Researcher: A phenylalanine on a strand marks the binding site of this DUF2283 domain-containing protein from Streptomyces. The binder is a 66-residue minibinder.

Target: MSPLRYELVFSDDTGTTEDVVVVERTPLTGSGGHPVYADPTGIIRAEISDRDEVRILATGAHQEVSRQVRARALPDPEPEDPSSAAA

Starting binder: NLPPFDALKEFEKFYERNKDYMTPEMKADAEELRERLKIYGPEVSEIIFKYLMRLMLEEIEAAANQ

Predicted complex (target, then binder):
């Protein structure tokens, strides 16, 4: 099971500032076979692998692992639904 | 008295400059982004906006190259 939410940390070219956006798993799957995540505005869409490798989906089929963005899995907000954790 | 970063305004400049080199699919995606920027543009960071524009430009260059 992939995480439900990630923090995406974007860095500028100079390393002066960072910005963070929270993205949530969508029902979509990217061309690499991993879930697509999106922020609430729909502006940021990313395919994120099981190794937290981020591919921003604005670039089409020639995607590379994005180097100026990092993903950190967030704790699932669904601790109130323990049946989904059974395995 | 500088205005805050205006993602929609910068997007319109980018789109006007590049639309003739976009595929129909890229144009549709870009136009959808414009609609979201009309609503959420003040909340979009300059860092994230510049990153997205760079990615779109790379896609344009890739399509022209192949």
């Amino acid at each position: 099971m992939s995480p439900l939410r990630y923090e995406l940390v974007f860095s500028d070219d100079t390393g002066t500032t960072e910005d963070v956006v929270v993205v949530e798993r969508t029902p979509l799957t990217g061309s690499g076979g991993h879930p697509v995540y999106a922020d609430p505005t729909g502006i940021i869409r990313a395919e994120i692998s099981d190794r937290d490798e981020v591919r921003i989906l604005a670039t089409g089929a020639h995607q590379e692992v994005s180097r100026q963005v990092r993903a950190r899995a967030l704790p699932d907000p669904e601790p109130e639904d323990p049946s989904s954790a059974a395995a | 008295n500088l205005p805050p970063f205006d993602a929609l305004k910068e997007f319109e400049k980018f789109y006007e400059r590049n639309k003739d080199y976009m595929t129909p699919e890229m144009k549709a995606d870009a136009e959808e982004l414009r609609e979201r920027l009309k609503i959420y543009g003040p909340e979009v960071s300059e860092i994230i906006f510049k990153y997205l524009m760079r990615l779109m430009l790379e896609e344009i260059e890739a399509a022209a190259n192949q």

Modeller: All structures and binding effects here are inferred by computation, not observed. Each variant is compared with the template, the best design so far.

Researcher: What does R36K+I48P do?

Modeller: Predicted affinity rises, and this becomes the template. On binder helix 2, K36 still lies against target G42 and I43, while its hydrogen bond moves from the backbone of T41 to G42. Binder P48 keeps target F10 and D19 and trades I44 for V21. Proline may suit the first turn of helix 3, but either substitution could be responsible.

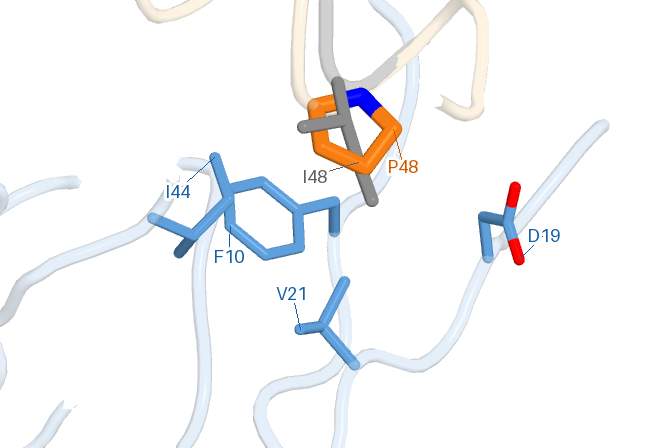
I48P, with the old side chain gray, the new one orange, and target F10, D19, V21 and I44 blue. Only one of the repeated predictions is pictured each time, with dashes for its possible hydrogen bonds; only those that persist from model to model count as bonds in the text.

Researcher: And D29V+L52S?

Modeller: Predicted binding is far weaker, with no reliable bound arrangement. In the template, binder D29 touches target T59, and binder L52 touches target A58. Serine may remove useful nonpolar packing, and valine is a poor helix former.

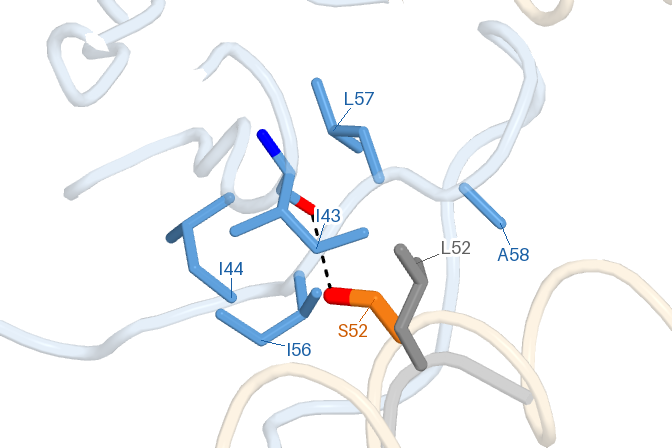
L52S beside target I43, I44, I56 and A58.

Researcher: What about K36F+R54A?

Modeller: Predicted affinity falls sharply, and the binder cannot be placed with confidence. Phenylalanine cannot make lysine's hydrogen bond to target G42, and alanine cannot replace arginine's salt bridge to target D13 or hydrogen bond to Q68. Their separate costs are unknown.

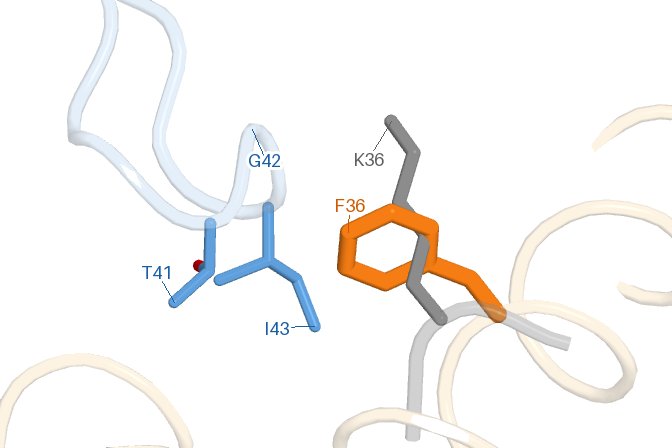
K36F beside target T41, G42 and I43.

Researcher: How does Y51H+R54H+E59L fare?

Modeller: Predicted binding is essentially unchanged, so the template stays. On helix 3, H51 keeps target F10, V69 and the hydrogen bond to S66, but loses I56 and Q68. Binder H54 has no lasting contact, and L59 gives up hydrogen bonds to target T59 and Q63. The contacts don't explain this tolerance, though the salt bridge seems dispensable here.

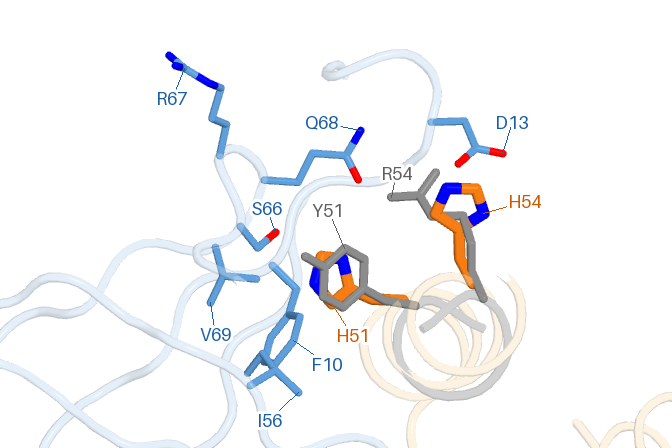
Y51H+R54H among target F10, D13, S66, Q68 and V69.

Researcher: What happens with Y40L+L55W?

Modeller: The pair is predicted to be very harmful, leaving no dependable pose. The template's Y40 rests on target T41, and its L55 on target I56. Tryptophan may be too bulky there, though its effect isn't isolated.

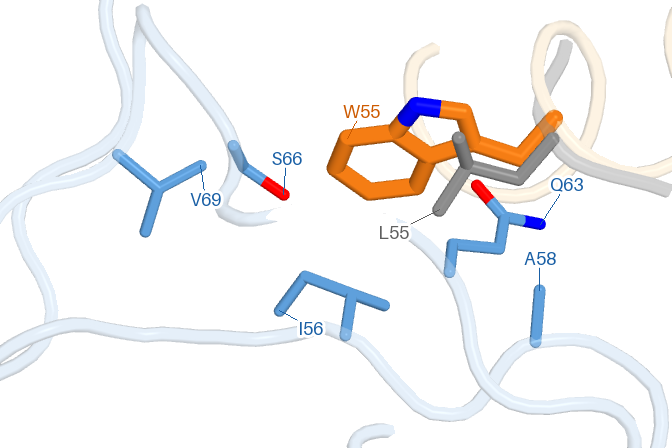
L55W near target I56, A58, Q63 and V69.

Researcher: And M26Q+D29A+Y40H?

Modeller: Predicted binding is improved, and all three helix 2 substitutions enter the template. Binder Q26 settles against target T59, which methionine only grazes. Binder A29 keeps that same partner, and H40 keeps target T41, while binder E59 stops packing against T59. Alanine may favor the helix more than aspartate, but the credit can't be divided.

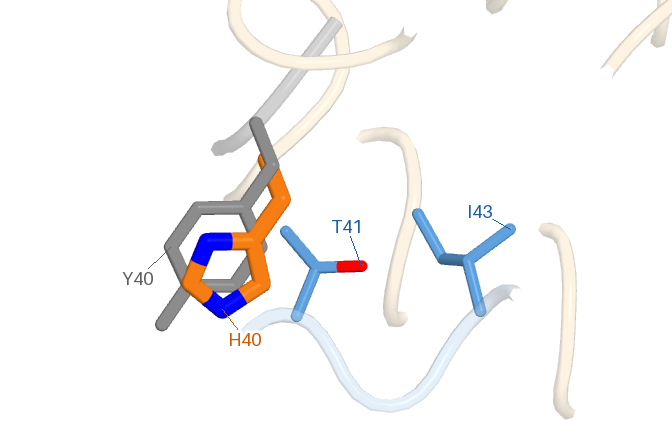
Y40H beside target T41 and I43.

Researcher: What of A29E+H40Y+P48T?

Modeller: Predicted affinity decreases greatly. Binder E29 adds a hydrogen bond to the backbone of target G60, and Y40 stays on target T41. Binder T48 hydrogen-bonds to target D19 but loses V21, and other packing on target I43, A58 and T59 disappears. The added hydrogen bonds apparently don't compensate for the altered fit.

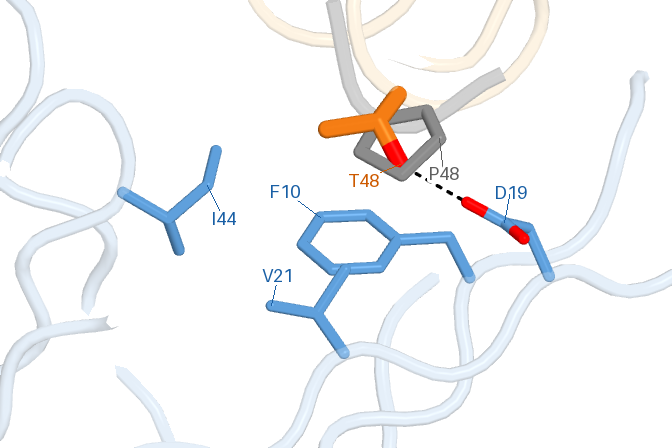
P48T among target F10, D19, V21 and I44.

Researcher: How about M56L+E59L?

Modeller: Predicted binding is reduced. On helix 3, L56 keeps target A58 but no longer reaches T59. Binder L59 touches target Q63, without glutamate's hydrogen bonds to T59. Since E59L also occurs in the neutral variant, methionine's longer reach may matter.

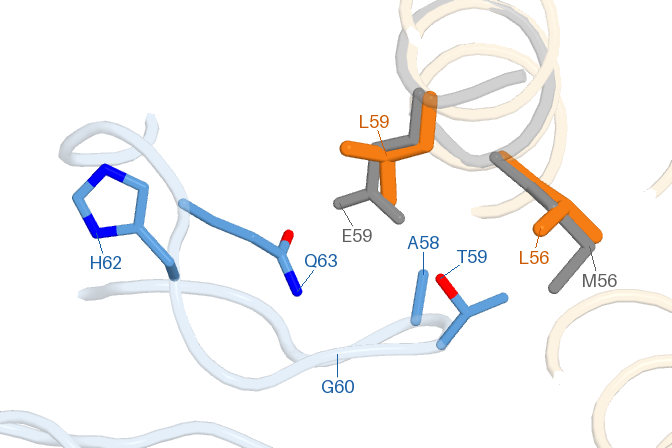
M56L+E59L beside target A58, T59 and Q63.

Researcher: What does R54K+L55P+E59W do?

Modeller: Predicted affinity falls steeply. Binder K54 loses the salt bridge to target D13, P55 leaves target I56, and W59 finds no stable partner. Helix 2 sheds contacts too. Proline in the middle of helix 3 plausibly distorts it and shifts the binder.

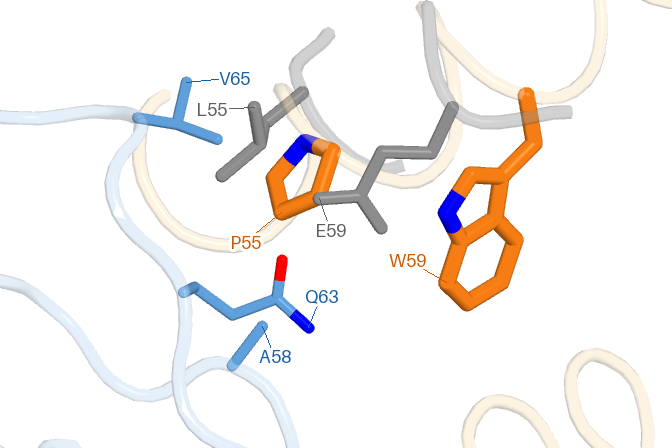
L55P+E59W near target A58, Q63 and V65, with the old binder laid onto the new pose.

Researcher: And Q26Y+Y51N?

Modeller: Predicted binding is weaker. Binder Y26 still meets target T59. Binder N51 keeps target F10 and bonds to the S11 backbone, but loses I56, S66, Q68 and V69. Given histidine's earlier showing, this spot may prefer a ring that reaches S66.

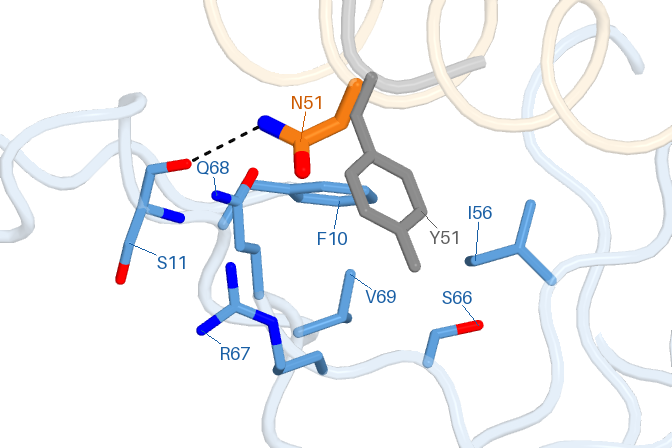
Y51N among target F10, S11, I56, S66 and V69.

Researcher: What about K36S+E59L?

Modeller: Predicted affinity decreases. Binder S36 keeps target I43 but loses G42, and L59 again exchanges bonds to target T59 for contact with Q63. Binder R54 also loses its bond to target Q68. Serine is probably too short to reach the loop's backbone, though both substitutions may contribute.

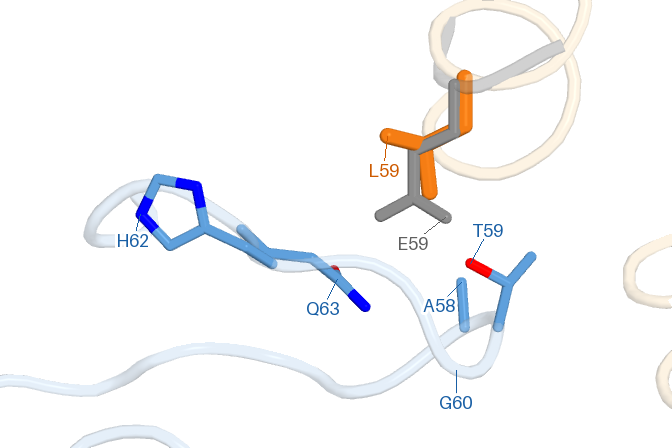
E59L near target A58, T59 and Q63.

Researcher: How does A29E+R54D fare?

Modeller: Predicted binding is greatly reduced. Binder E29 stays against target T59, while D54 loses target D13 and Q68. Histidine loses those too in the neutral variant, so the cause may be repulsion from D13, or glutamate fitting poorly at binder position 29.

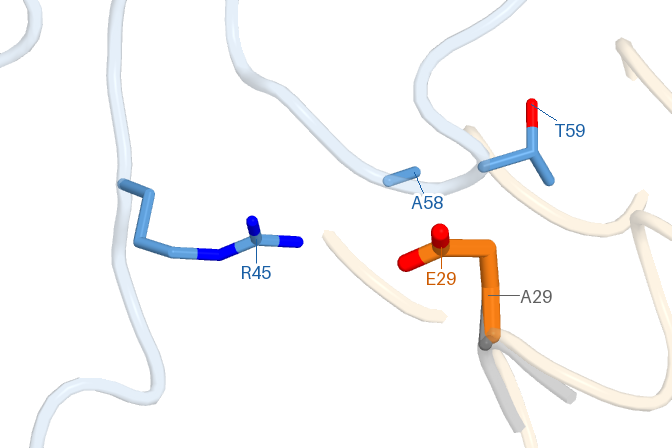
A29E near target R45, A58 and T59.

Researcher: And S45D+I47F+R54H?

Modeller: The combination is predicted to be harmful. In the binder's loop, D45 replaces a hydrogen bond to target D19 with a nearby like charge, which probably repels. Binder F47 keeps target D12 and gains S11, but leaves F10, T17 and D19. Binder H54 again lacks a lasting contact.

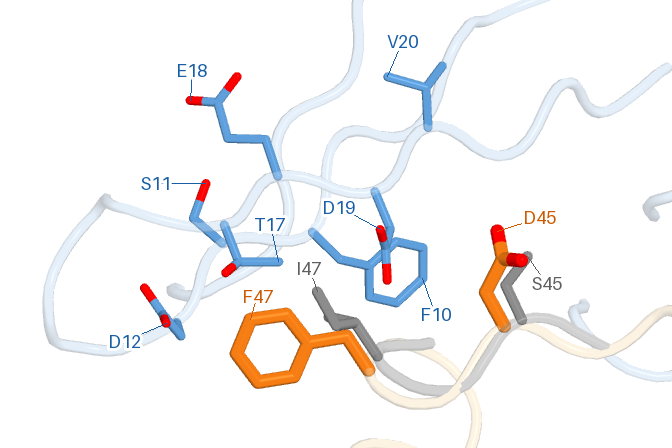
S45D+I47F beside target F10, D12, T17 and D19.

Researcher: What happens with K27R+E61I?

Modeller: Predicted affinity increases, making this the template. Neither position, on helices 2 and 3 respectively, steadily touches the target before or after, so contacts don't explain the gain.

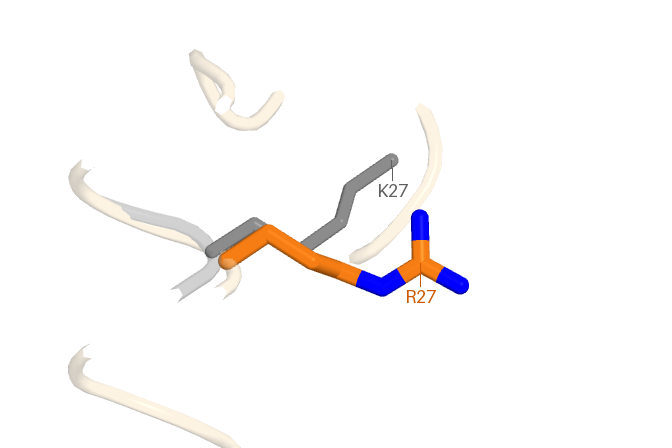
K27R, with no target residue close enough to draw.

Researcher: What of H40Y+P48I?

Modeller: Predicted binding is much weaker with these starting residues restored. Binder Y40 keeps target T41, while I48 gains target I44 but loses D19 and V21. Binder L37 and E43 also come away from target I43 and T41. This suggests a preference for proline at 48, histidine at 40, or both.

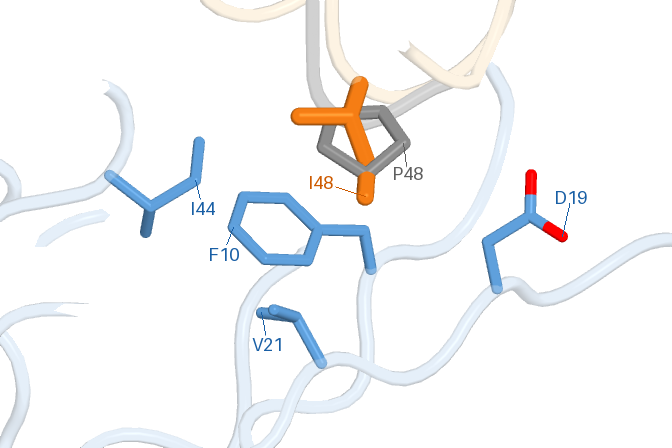
P48I among target F10, D19, V21 and I44.

Researcher: And A29S+I47Q?

Modeller: Predicted affinity falls a long way. Binder S29 stays on target T59. Binder Q47 gains a backbone hydrogen bond with target D19 but loses F10, and binder S45 loses its bond to D19. As with I47F, leaving F10 may be costly, though serine could also weaken helix 2.

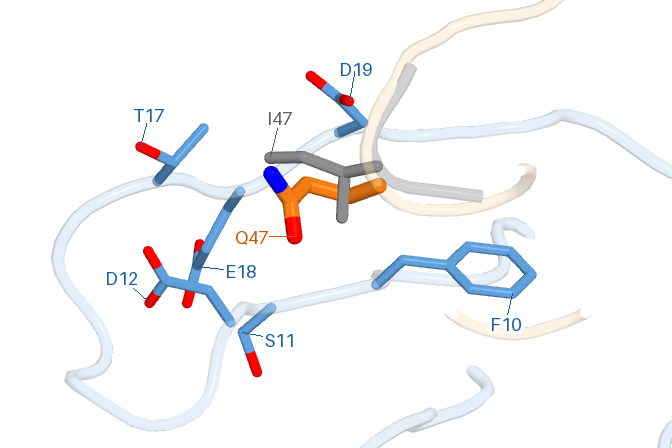
I47Q beside target F10, D12, T17 and D19.

Researcher: Which design comes out best?

Modeller: The one carrying M26Q+K27R+D29A+R36K+Y40H+I48P+E61I. Its predicted binding is far stronger than the starting binder's, and its interface is modelled with confidence.

Final binder: NLPPFDALKEFEKFYERNKDYMTPEQRAAAEELREKLKIHGPEVSEIPFKYLMRLMLEEIIAAANQ

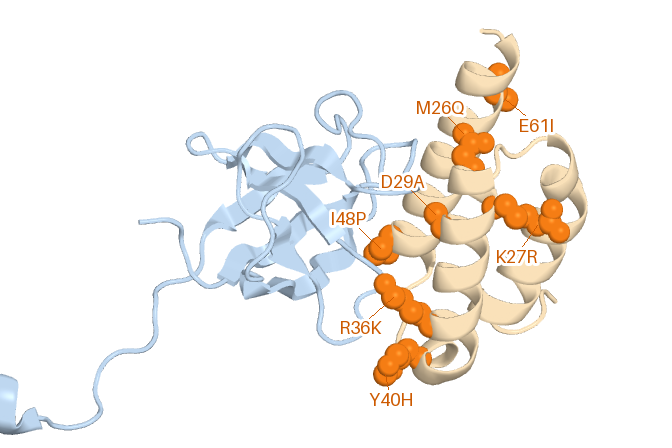
The final complex, with the target pale blue, the binder pale orange, and side chains that differ from the start as orange spheres.

Researcher: What does this target want from a binder?

Modeller: Substitutions always come in groups here, so individual preferences are inferences. The predictions favor surrounding target F10 with an aliphatic I47, a compact P48 and a hydrogen-bonding ring at 51. Further along helix 3, nonpolar L52, L55 and M56 cover target I56, A58 and T59.

On helix 2, they favor Q26 and a small A29 against target T59, a long hydrogen-bond donor at 36 for target G42, and H40 beside target T41. A neutral S45 suits target D19. Binder R54 and E59 supply polar contacts, though one variant does without them.

The predictions argue against acidic side chains facing target D13 or D19, proline or tryptophan at binder position 55, small polar residues at 36, 51 or 52, and trading away packing around target F10 for extra hydrogen bonds.